# Designing a minibinder against a GIY-YIG domain protein

The target is a GIY-YIG domain-containing protein from a viral metagenome, possibly one domain of a longer chain. Its site combines loops with neighbouring helices.

Target sequence: MENDENDENDEHDENINNIVKEEWYCYILRNKQQRYSHLTYNGSTNNPKRRLRQHNEEIAGGARYTHGRNGGWEIYALLTGFIDHKNALSCEWRIKHTNGKPGKRPSNHLGVVGRIVGLNEILKLSKWTSKCLVENKDVNYRLYIAEDMAKYINNNDLPDNIDVISGIPEF

Starting binder, 76 residues: MTAEELQQKLLAEILKKNKKKTFKDYEDMSKYIKKIEKELKKVIKKEPSFTEDEKDDVIEYILSILNEKFFEQLQQ

Backbone model:
């Protein structure tokens, strides 16, 4: 479902990074329109508010997959606490490829609920990918999850370094 | 018949056939989802009027909905 296989295609405000310490996010979108309510998309950004506006075609710069659907995209899972941009990019890749293999996610990780099931599994990993220099246990992650999706997160099974918060911050 | 009409028809048939289906655990559910995917591919490959993209969209739509429905059943 993600049309963007290149890490550099996600929106990043590189000029701002030299002035202010940036916070990186990995997000998963769903669509509020009933005809698109099964569609999902994931990405990463240092500016979730601007990125969401891009996906909703309020400003230029969205993604091919999210374009042409008359907006309606919303973030329903948002992960942060990454130590740097590379850390977030590794996680973005793993959210897209929950089994660690390029190509399509396993069929049981498709759709709005399937994405969260896959997220539960990958949040237990010691590293997002084999090339990561950082062990996940050494990073304090915060996961914001939409209230209606919180029941699909098994917080008791997640590692201590994952803080789960019901509700998506306003952007 | 449109791709959207086929999506609804196949989904309704699958949901009807699986109305009382229960799962032992998530692994059991995951194996069952893969079984349904395989059968869907067989049925949809025989549709001469759809592009490969349309066939893929139908399969993904149905699997996305089934994951939601079956996982809800497993949680209960």
């Amino acid at each position: 479902m993600e049309n963007d296989e290149n890490d550099e295609n996600d929106e990043h405000d590189e000029n701002i990074n030299n002035i202010v310490k940036e916070e990186w996010y990995c997000y998963i979108l769903r669509n509020k329109q009933q005809r698109y309510s099964h569609l999902t998309y994931n990405g990463s950004t240092n500016n979730p508010k601007r990125r969401l506006r891009q996906h909703n075609e309020e400003i230029a710069g969205g993604a091919r997959y999210t374009h042409g659907r008359n907006g309606g995209w919303e973030i329903y899972a948002l992960l942060t606490g990454f130590i740097d941009h590379k850390n977030a990019l590794s996680c973005e890749w793993r959210i897209k490829h929950t089994n660690g293999k390029p190509g399509k996610r396993p069929s049981n990780h498709l759709g709005v609920v399937g994405r969260i099931v896959g997220l539960n599994e990958i949040l237990k990993l010691s590293k997002w990918t084999s090339k990561c220099l950082v062990e996940n246990k050494d990073v304090n992650y915060r996961l914001y999850i939409a209230e209606d999706m919180a029941k699909y997160i098994n917080n008791n099974d997640l590692p201590d370094n994952i803080d789960v918060i019901s509700g998506i911050p306003e952007f | 018949m449109t791709a959207e009409e086929l999506q609804q028809k196949l989904l309704a048939e699958i949901l009807k056939k699986n109305k009382k289906k229960t799962f032992k655990d998530y692994e059991d559910m995951s194996k069952y989802i893969k079984k349904i995917e395989k059968e869907l591919k067989k049925v949809i490959k025989k549709e001469p009027s759809f592009t490969e993209d349309e066939k893929d969209d139908v399969i993904e739509y149905i699997l996305s909905i089934l994951n939601e429905k079956f996982f809800e059943q497993l949680q209960q």

All structures and binding outcomes here are computed predictions, not laboratory measurements.

At the start, binder helix 2 meets target loop residues Ser107 and Asn108. Binder helix 3 follows the same loop and reaches target His38, Val113, Val117 and Tyr152. Each design makes substitutions in the baseline, the best binder so far.

## Q75L

Problem: How would Q75L change the binder's engagement with the target?

Solution: It strengthens predicted engagement. Binder Gln75, in helix 3, only grazes target Lys151 and Tyr152, whereas leucine packs against both. A nonpolar side chain plausibly suits the aromatic ring and lysine's hydrocarbon stem. Binder Glu4 also gains a salt bridge to target Arg35. Q75L enters the baseline.

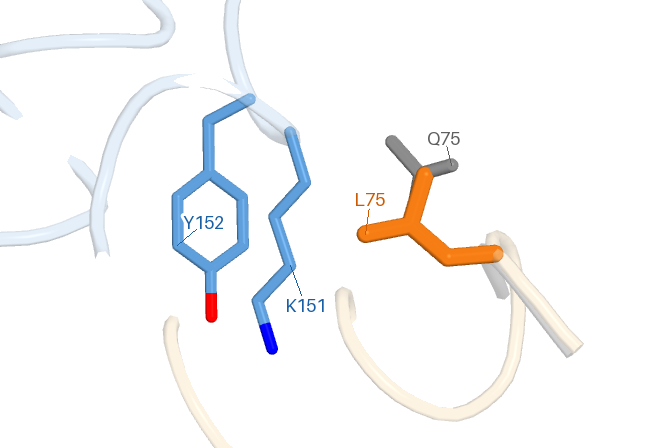
Q75L beside target Lys151 and Tyr152, with the old side chain gray, the new one orange and target residues blue. Each close-up shows one of several predicted models, with close polar atoms joined by dashes; a bond that most other predictions lack is treated as absent in the text.

## Y26T+I33R

Problem: Does Y26T+I33R give better affinity than the baseline has?

Solution: No, predicted affinity is far poorer. In the baseline's helix 2, Tyr26 hydrogen-bonds to target Asn108 and lies against Asn108 and Val117, while binder Ile33 rests on target Ser107. This design cannot be placed reliably, so its contacts are unknown. Losing the ring, adding a long charged side chain, or both could be responsible.

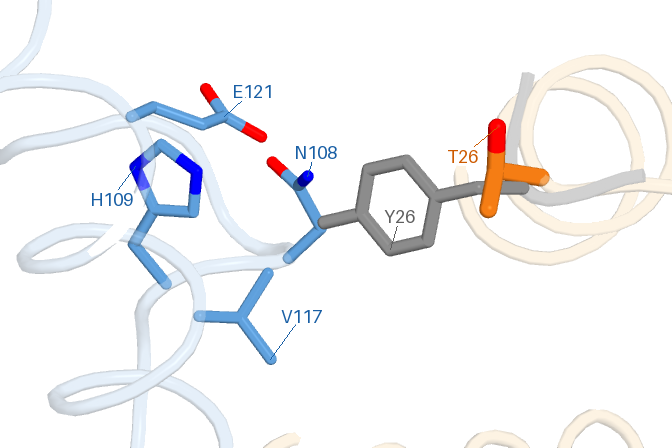
Y26T with target Asn108, His109, Val117 and Glu121.

## E4G+S64D

Problem: What happens to binding when the binder carries E4G+S64D?

Solution: Predicted binding deteriorates sharply. Glycine in helix 1 removes binder Glu4's salt bridge to target Arg35. In helix 3, binder Ser64 hydrogen-bonds to the backbone of target Gly111, but aspartate pairs with target Arg51 in a different pose. A new salt bridge need not mean a better interface.

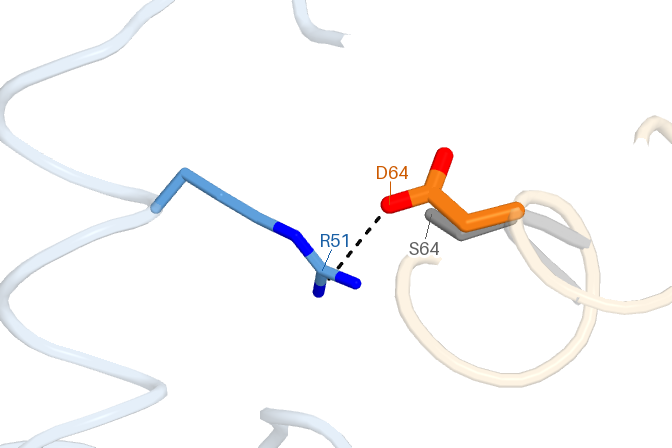
S64D with target Arg51, the old binder overlaid on the new pose.

## Y26E+I33V

Problem: Is Y26E+I33V a gain, a loss or neutral for binding?

Solution: A predicted loss. Binder Glu26 still touches target Val117, but gives up tyrosine's hydrogen bond and packing with target Asn108. It also sits near target Glu121, where like charges may repel. Binder Val33 keeps isoleucine's contact with target Ser107, though its share of the loss is unknown.

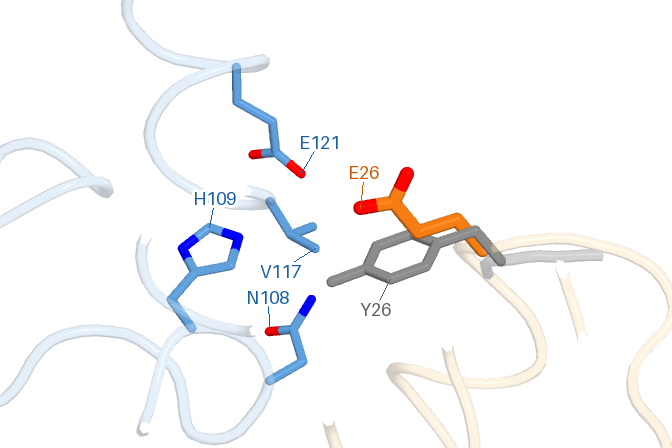
Y26E with target Asn108, His109, Val117 and Glu121.

## K34D

Problem: What is the verdict on K34D?

Solution: Unfavourable, with much weaker predicted binding. Binder Lys34, in helix 2, brushes target Ser107 and Asn108, and aspartate brushes only Ser107. Binder Glu4 loses its salt bridge, and binder Glu37 its packing against target Ser107. The faint local contacts explain little, but reversing the charge may upset the surrounding electrostatics, and aspartate is a poor helix former.

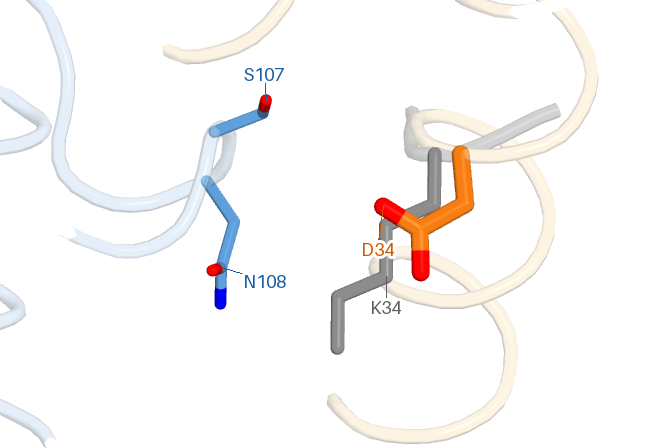
K34D beside target Ser107 and Asn108.

## Y61S+E68F

Problem: What happens to binding if we go with Y61S+E68F?

Solution: Modelled binding gets much weaker. In the baseline's helix 3, Tyr61 rests on target His38 and Glu68 on target Val113. The new design sits differently, with binder Ser61 hydrogen-bonded to the backbone of target Gly61 and binder Phe68 against target Leu89, Glu92, Trp93 and Lys96. These contacts apparently cannot replace the original arrangement.

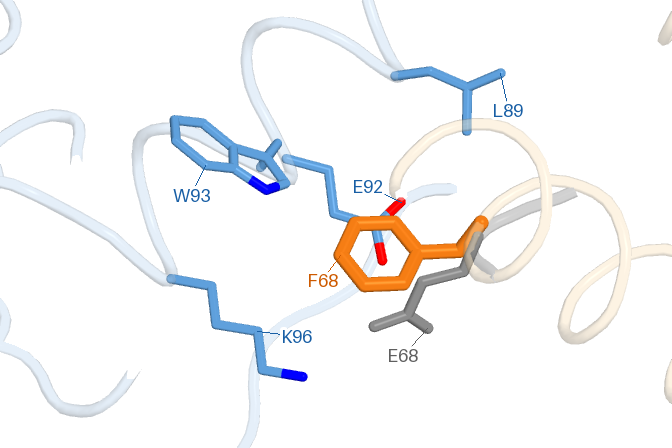
E68F with target Leu89, Glu92, Trp93 and Lys96, the old binder overlaid on the new pose.

## N67Q+E68T

Problem: How would N67Q+E68T change engagement with the target?

Solution: It greatly weakens predicted engagement. Binder Asn67, in helix 3, hydrogen-bonds to the backbone of target Ser107, Asn108 and Leu110, while binder Glu68 contacts target Val113. No dependable pose emerges after the substitutions. Backbone bonds need precise geometry, which glutamine's extra methylene may spoil, although the threonine could also contribute.

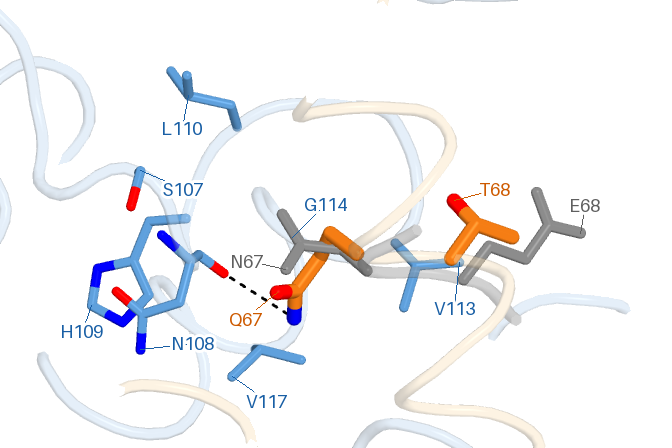
N67Q+E68T with target Ser107, Asn108, Leu110 and Val113.

## K34R

Problem: Does K34R give better affinity than the baseline has?

Solution: No, predicted affinity is about equal, and the baseline keeps Lys34. Arginine merely skims target Ser107. Binder Glu37 loses its packing on that serine, as with K34D, so this contact alone is unlikely to explain aspartate's penalty. The comparison suggests that positive charge suits binder position 34.

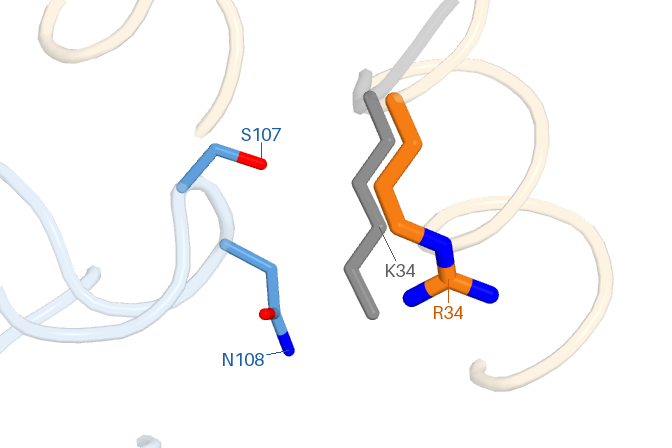
K34R beside target Ser107 and Asn108.

## S64A+E68K

Problem: What happens to binding when the binder carries S64A+E68K?

Solution: Binding is predicted to improve. Binder Ala64 gives up serine's hydrogen bond and lightly touches target His38, Leu110 and Gly111. Binder Lys68 packs against target Val113, as glutamate does. A salt bridge forms between binder Glu60 and target Lys104, while one between binder Glu72 and target Lys151 disappears. Alanine's helix preference or the altered charge balance may help. Both substitutions enter the baseline.

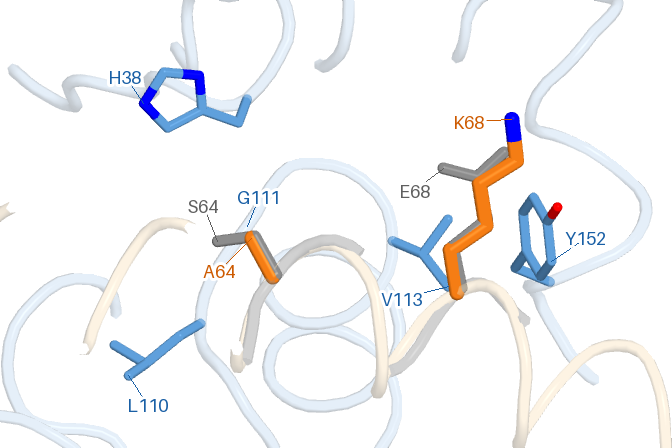
S64A+E68K with target His38, Leu110, Gly111, Val113 and Tyr152.

## N67Y+L75D

Problem: Is N67Y+L75D a gain, a loss or neutral for binding?

Solution: A large predicted loss, with no trustworthy placement of the binder. A bulky ring replaces binder Asn67's backbone-binding amide, and a charge replaces binder Leu75's nonpolar surface against target Tyr152. Either could be damaging.

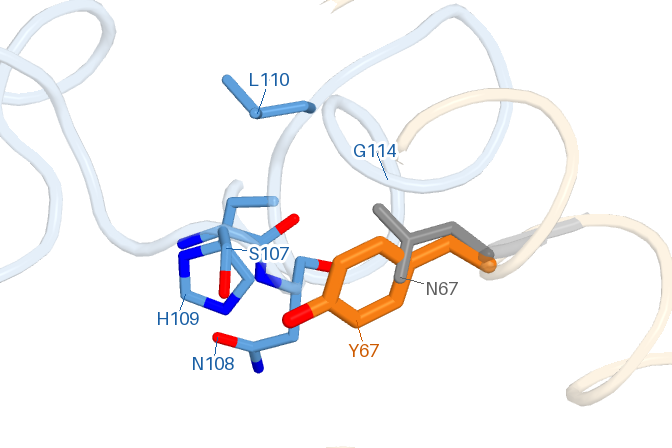
N67Y overlaid on the earlier design's pose, with target Ser107, Asn108, His109 and Leu110.

## D56L+E72R

Problem: What is the verdict on D56L+E72R?

Solution: Strongly unfavourable for predicted binding. In helix 3, binder Asp56 forms a salt bridge with target Lys104, whereas leucine finds no lasting partner. Binder Glu72 hydrogen-bonds to and packs against target Tyr152, which arginine hardly contacts. Binder Tyr26 also trades packing on target Asn108 for a hydrogen bond to target His109. Losing either acidic side chain may matter.

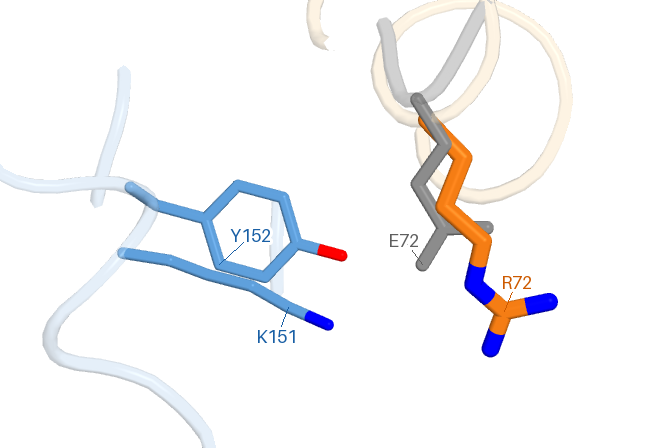
E72R beside target Lys151 and Tyr152.

## S30T+N67W

Problem: What happens to binding if we go with S30T+N67W?

Solution: Computed binding gets much weaker. Binder Ser30, in helix 2, hydrogen-bonds to target Asn108, and binder Asn67 holds the same loop's backbone. The new design's position is uncertain. Tryptophan may be too large to fit, and threonine's added methyl could also crowd the loop.

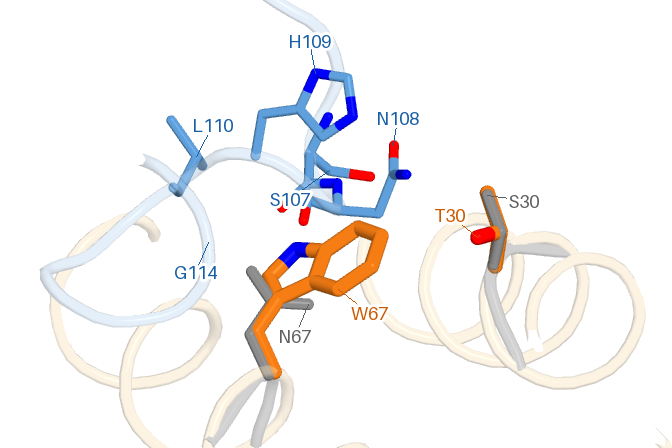
S30T+N67W overlaid on the earlier design's pose, with target Ser107, Asn108, His109 and Leu110.

## I33T

Problem: How would I33T change engagement with the target?

Solution: It weakens predicted engagement greatly. Binder Ile33 packs against target Ser107 and Asn108 in this baseline, but the smaller, more polar threonine keeps only Ser107. Binder Asp56 loses its salt bridge to target Lys104, although binder Tyr26 gains hydrogen bonds to target His109 and Glu121. Isoleucine's nonpolar bulk seems valuable even against a polar loop.

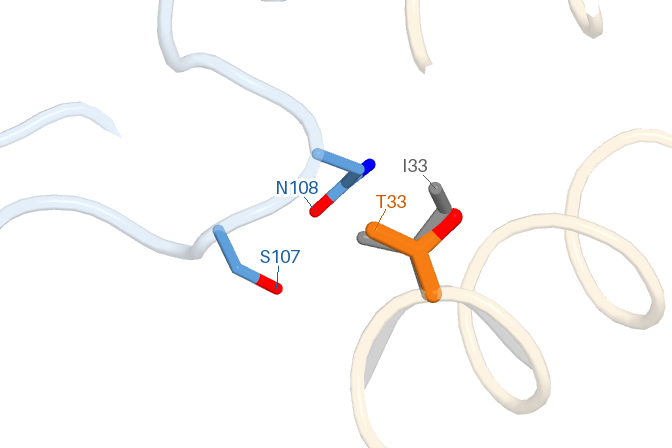
I33T beside target Ser107 and Asn108.

## I14V+F71Y

Problem: Does I14V+F71Y give better affinity than the baseline has?

Solution: Yes, predicted affinity is better. Binder position 14, in helix 1, has no consistent target contact before or after. In helix 3, binder Tyr71 covers target Val113, Val117 and Tyr152 just as phenylalanine does, keeping a ring on this largely nonpolar patch. The contacts do not explain the gain or show which substitution supplies it. Both enter the baseline.

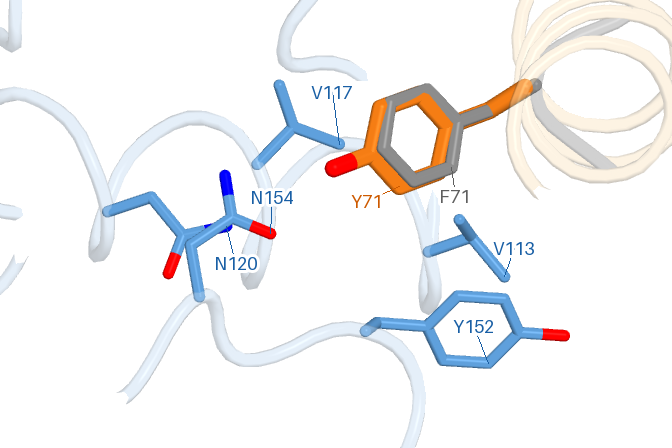
F71Y with target Val113, Val117, Asn120, Tyr152 and Asn154.

## A64W+Y71V

Problem: What happens to binding when the binder carries A64W+Y71V?

Solution: Binding is expected to deteriorate severely. Where alanine makes light contact, binder Trp64 presses against target Ser37, His38, Gly111 and Val112. Binder Val71 keeps target Val113 and Tyr152 but loses Val117. Binder Asp57 gains packing on target His38, while binder Leu63 loses it on target Leu110. Added bulk may displace the helix, and valine may be too short to replace the ring.

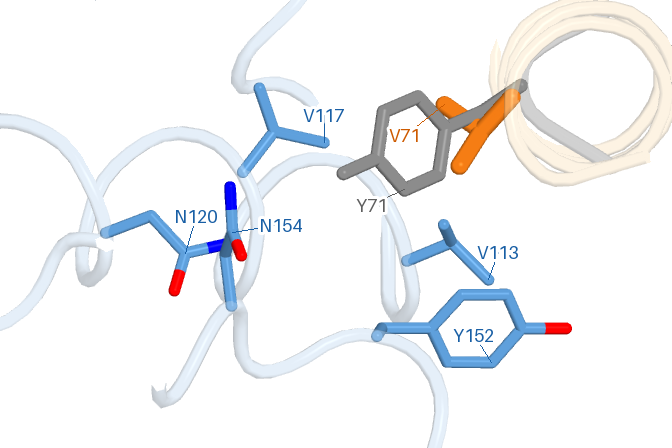
Y71V with target Val113, Val117 and Tyr152.

## I33K+L63E

Problem: Is I33K+L63E a gain, a loss or neutral for binding?

Solution: A large predicted loss. Binder Lys33 hydrogen-bonds to target Asn108 but lacks isoleucine's packing on Ser107. In helix 3, binder Glu63 keeps leucine's contact with target Leu110, placing a charge against a nonpolar side chain. Binder Tyr71 and Leu75 gain contacts, but binder Tyr26, Ser30 and Glu37 each lose packing, suggesting that helix 2 sits less snugly.

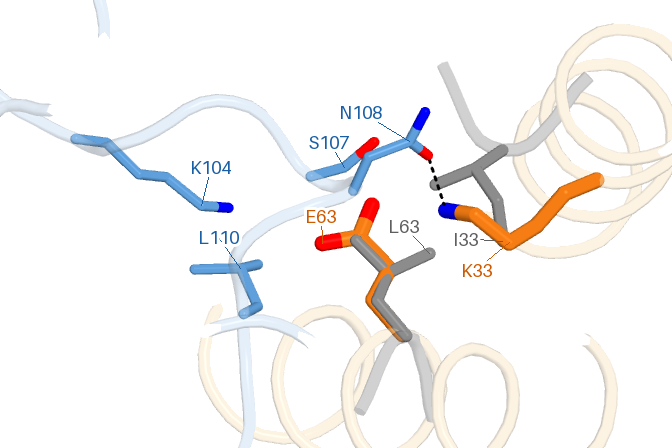
I33K+L63E with target Lys104, Ser107, Asn108 and Leu110.

## K34H+A64I

Problem: What is the verdict on K34H+A64I?

Solution: Unfavourable, with weaker predicted binding. Two glancing contacts become closer: binder His34 hydrogen-bonds to target Asn108, and binder Ile64 packs against target His38, Leu110 and Gly111. Binder Glu37 loses packing on target Ser107. The contacts do not readily explain the decline. Histidine is mostly uncharged and isoleucine is bulkier than alanine, so either may carry a cost.

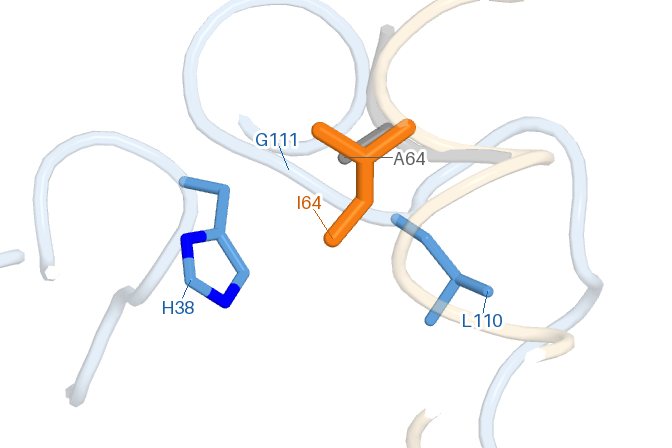
A64I with target His38, Leu110 and Gly111.

## The resulting design

The best design is I14V+S64A+E68K+F71Y+Q75L. It has a confidently modelled interface and far better predicted binding than the start.

Final sequence: MTAEELQQKLLAEVLKKNKKKTFKDYEDMSKYIKKIEKELKKVIKKEPSFTEDEKDDVIEYILAILNKKFYEQLLQ

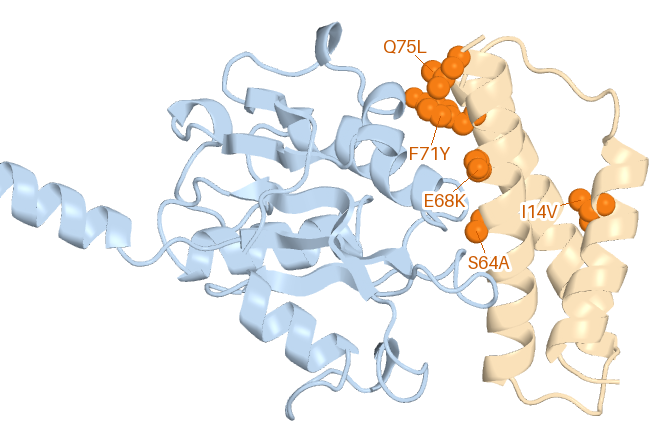
The whole final complex, with the target pale blue, the binder pale orange and side chains that differ from the start as orange spheres.

## What this target wants from a binder

At the target loop from Ser107 to Leu110, the predictions favour hydrogen bonds from binder Tyr26, Ser30, Glu37 and Asn67, supported by nonpolar Ile33 and Leu63. Single substitutions support isoleucine at binder position 33 and lysine or arginine at 34. Every design replacing binder Asn67 loses a reliable pose, though each carries a second substitution.

Against target Val113, Val117 and Tyr152, the predictions favour an aromatic ring at binder position 71, flanked by Lys68, hydrogen-bonding Glu72 and nonpolar Leu75. They also favour a small residue at binder position 64 and an acidic partner for target Lys104, supplied in the final binder by Glu60. These preferences, apart from Leu75, rest mainly on paired substitutions and modelled contacts.

In the binder, the predictions argue against aspartate at 34 and threonine at 33. More tentatively, they discourage acidic residues at 26, 63, 64 or 75, added bulk at 64 or 67, and removing the rings at 26, 61 or 71. They tend to favour preserving the existing fit over adding a contact that disturbs it.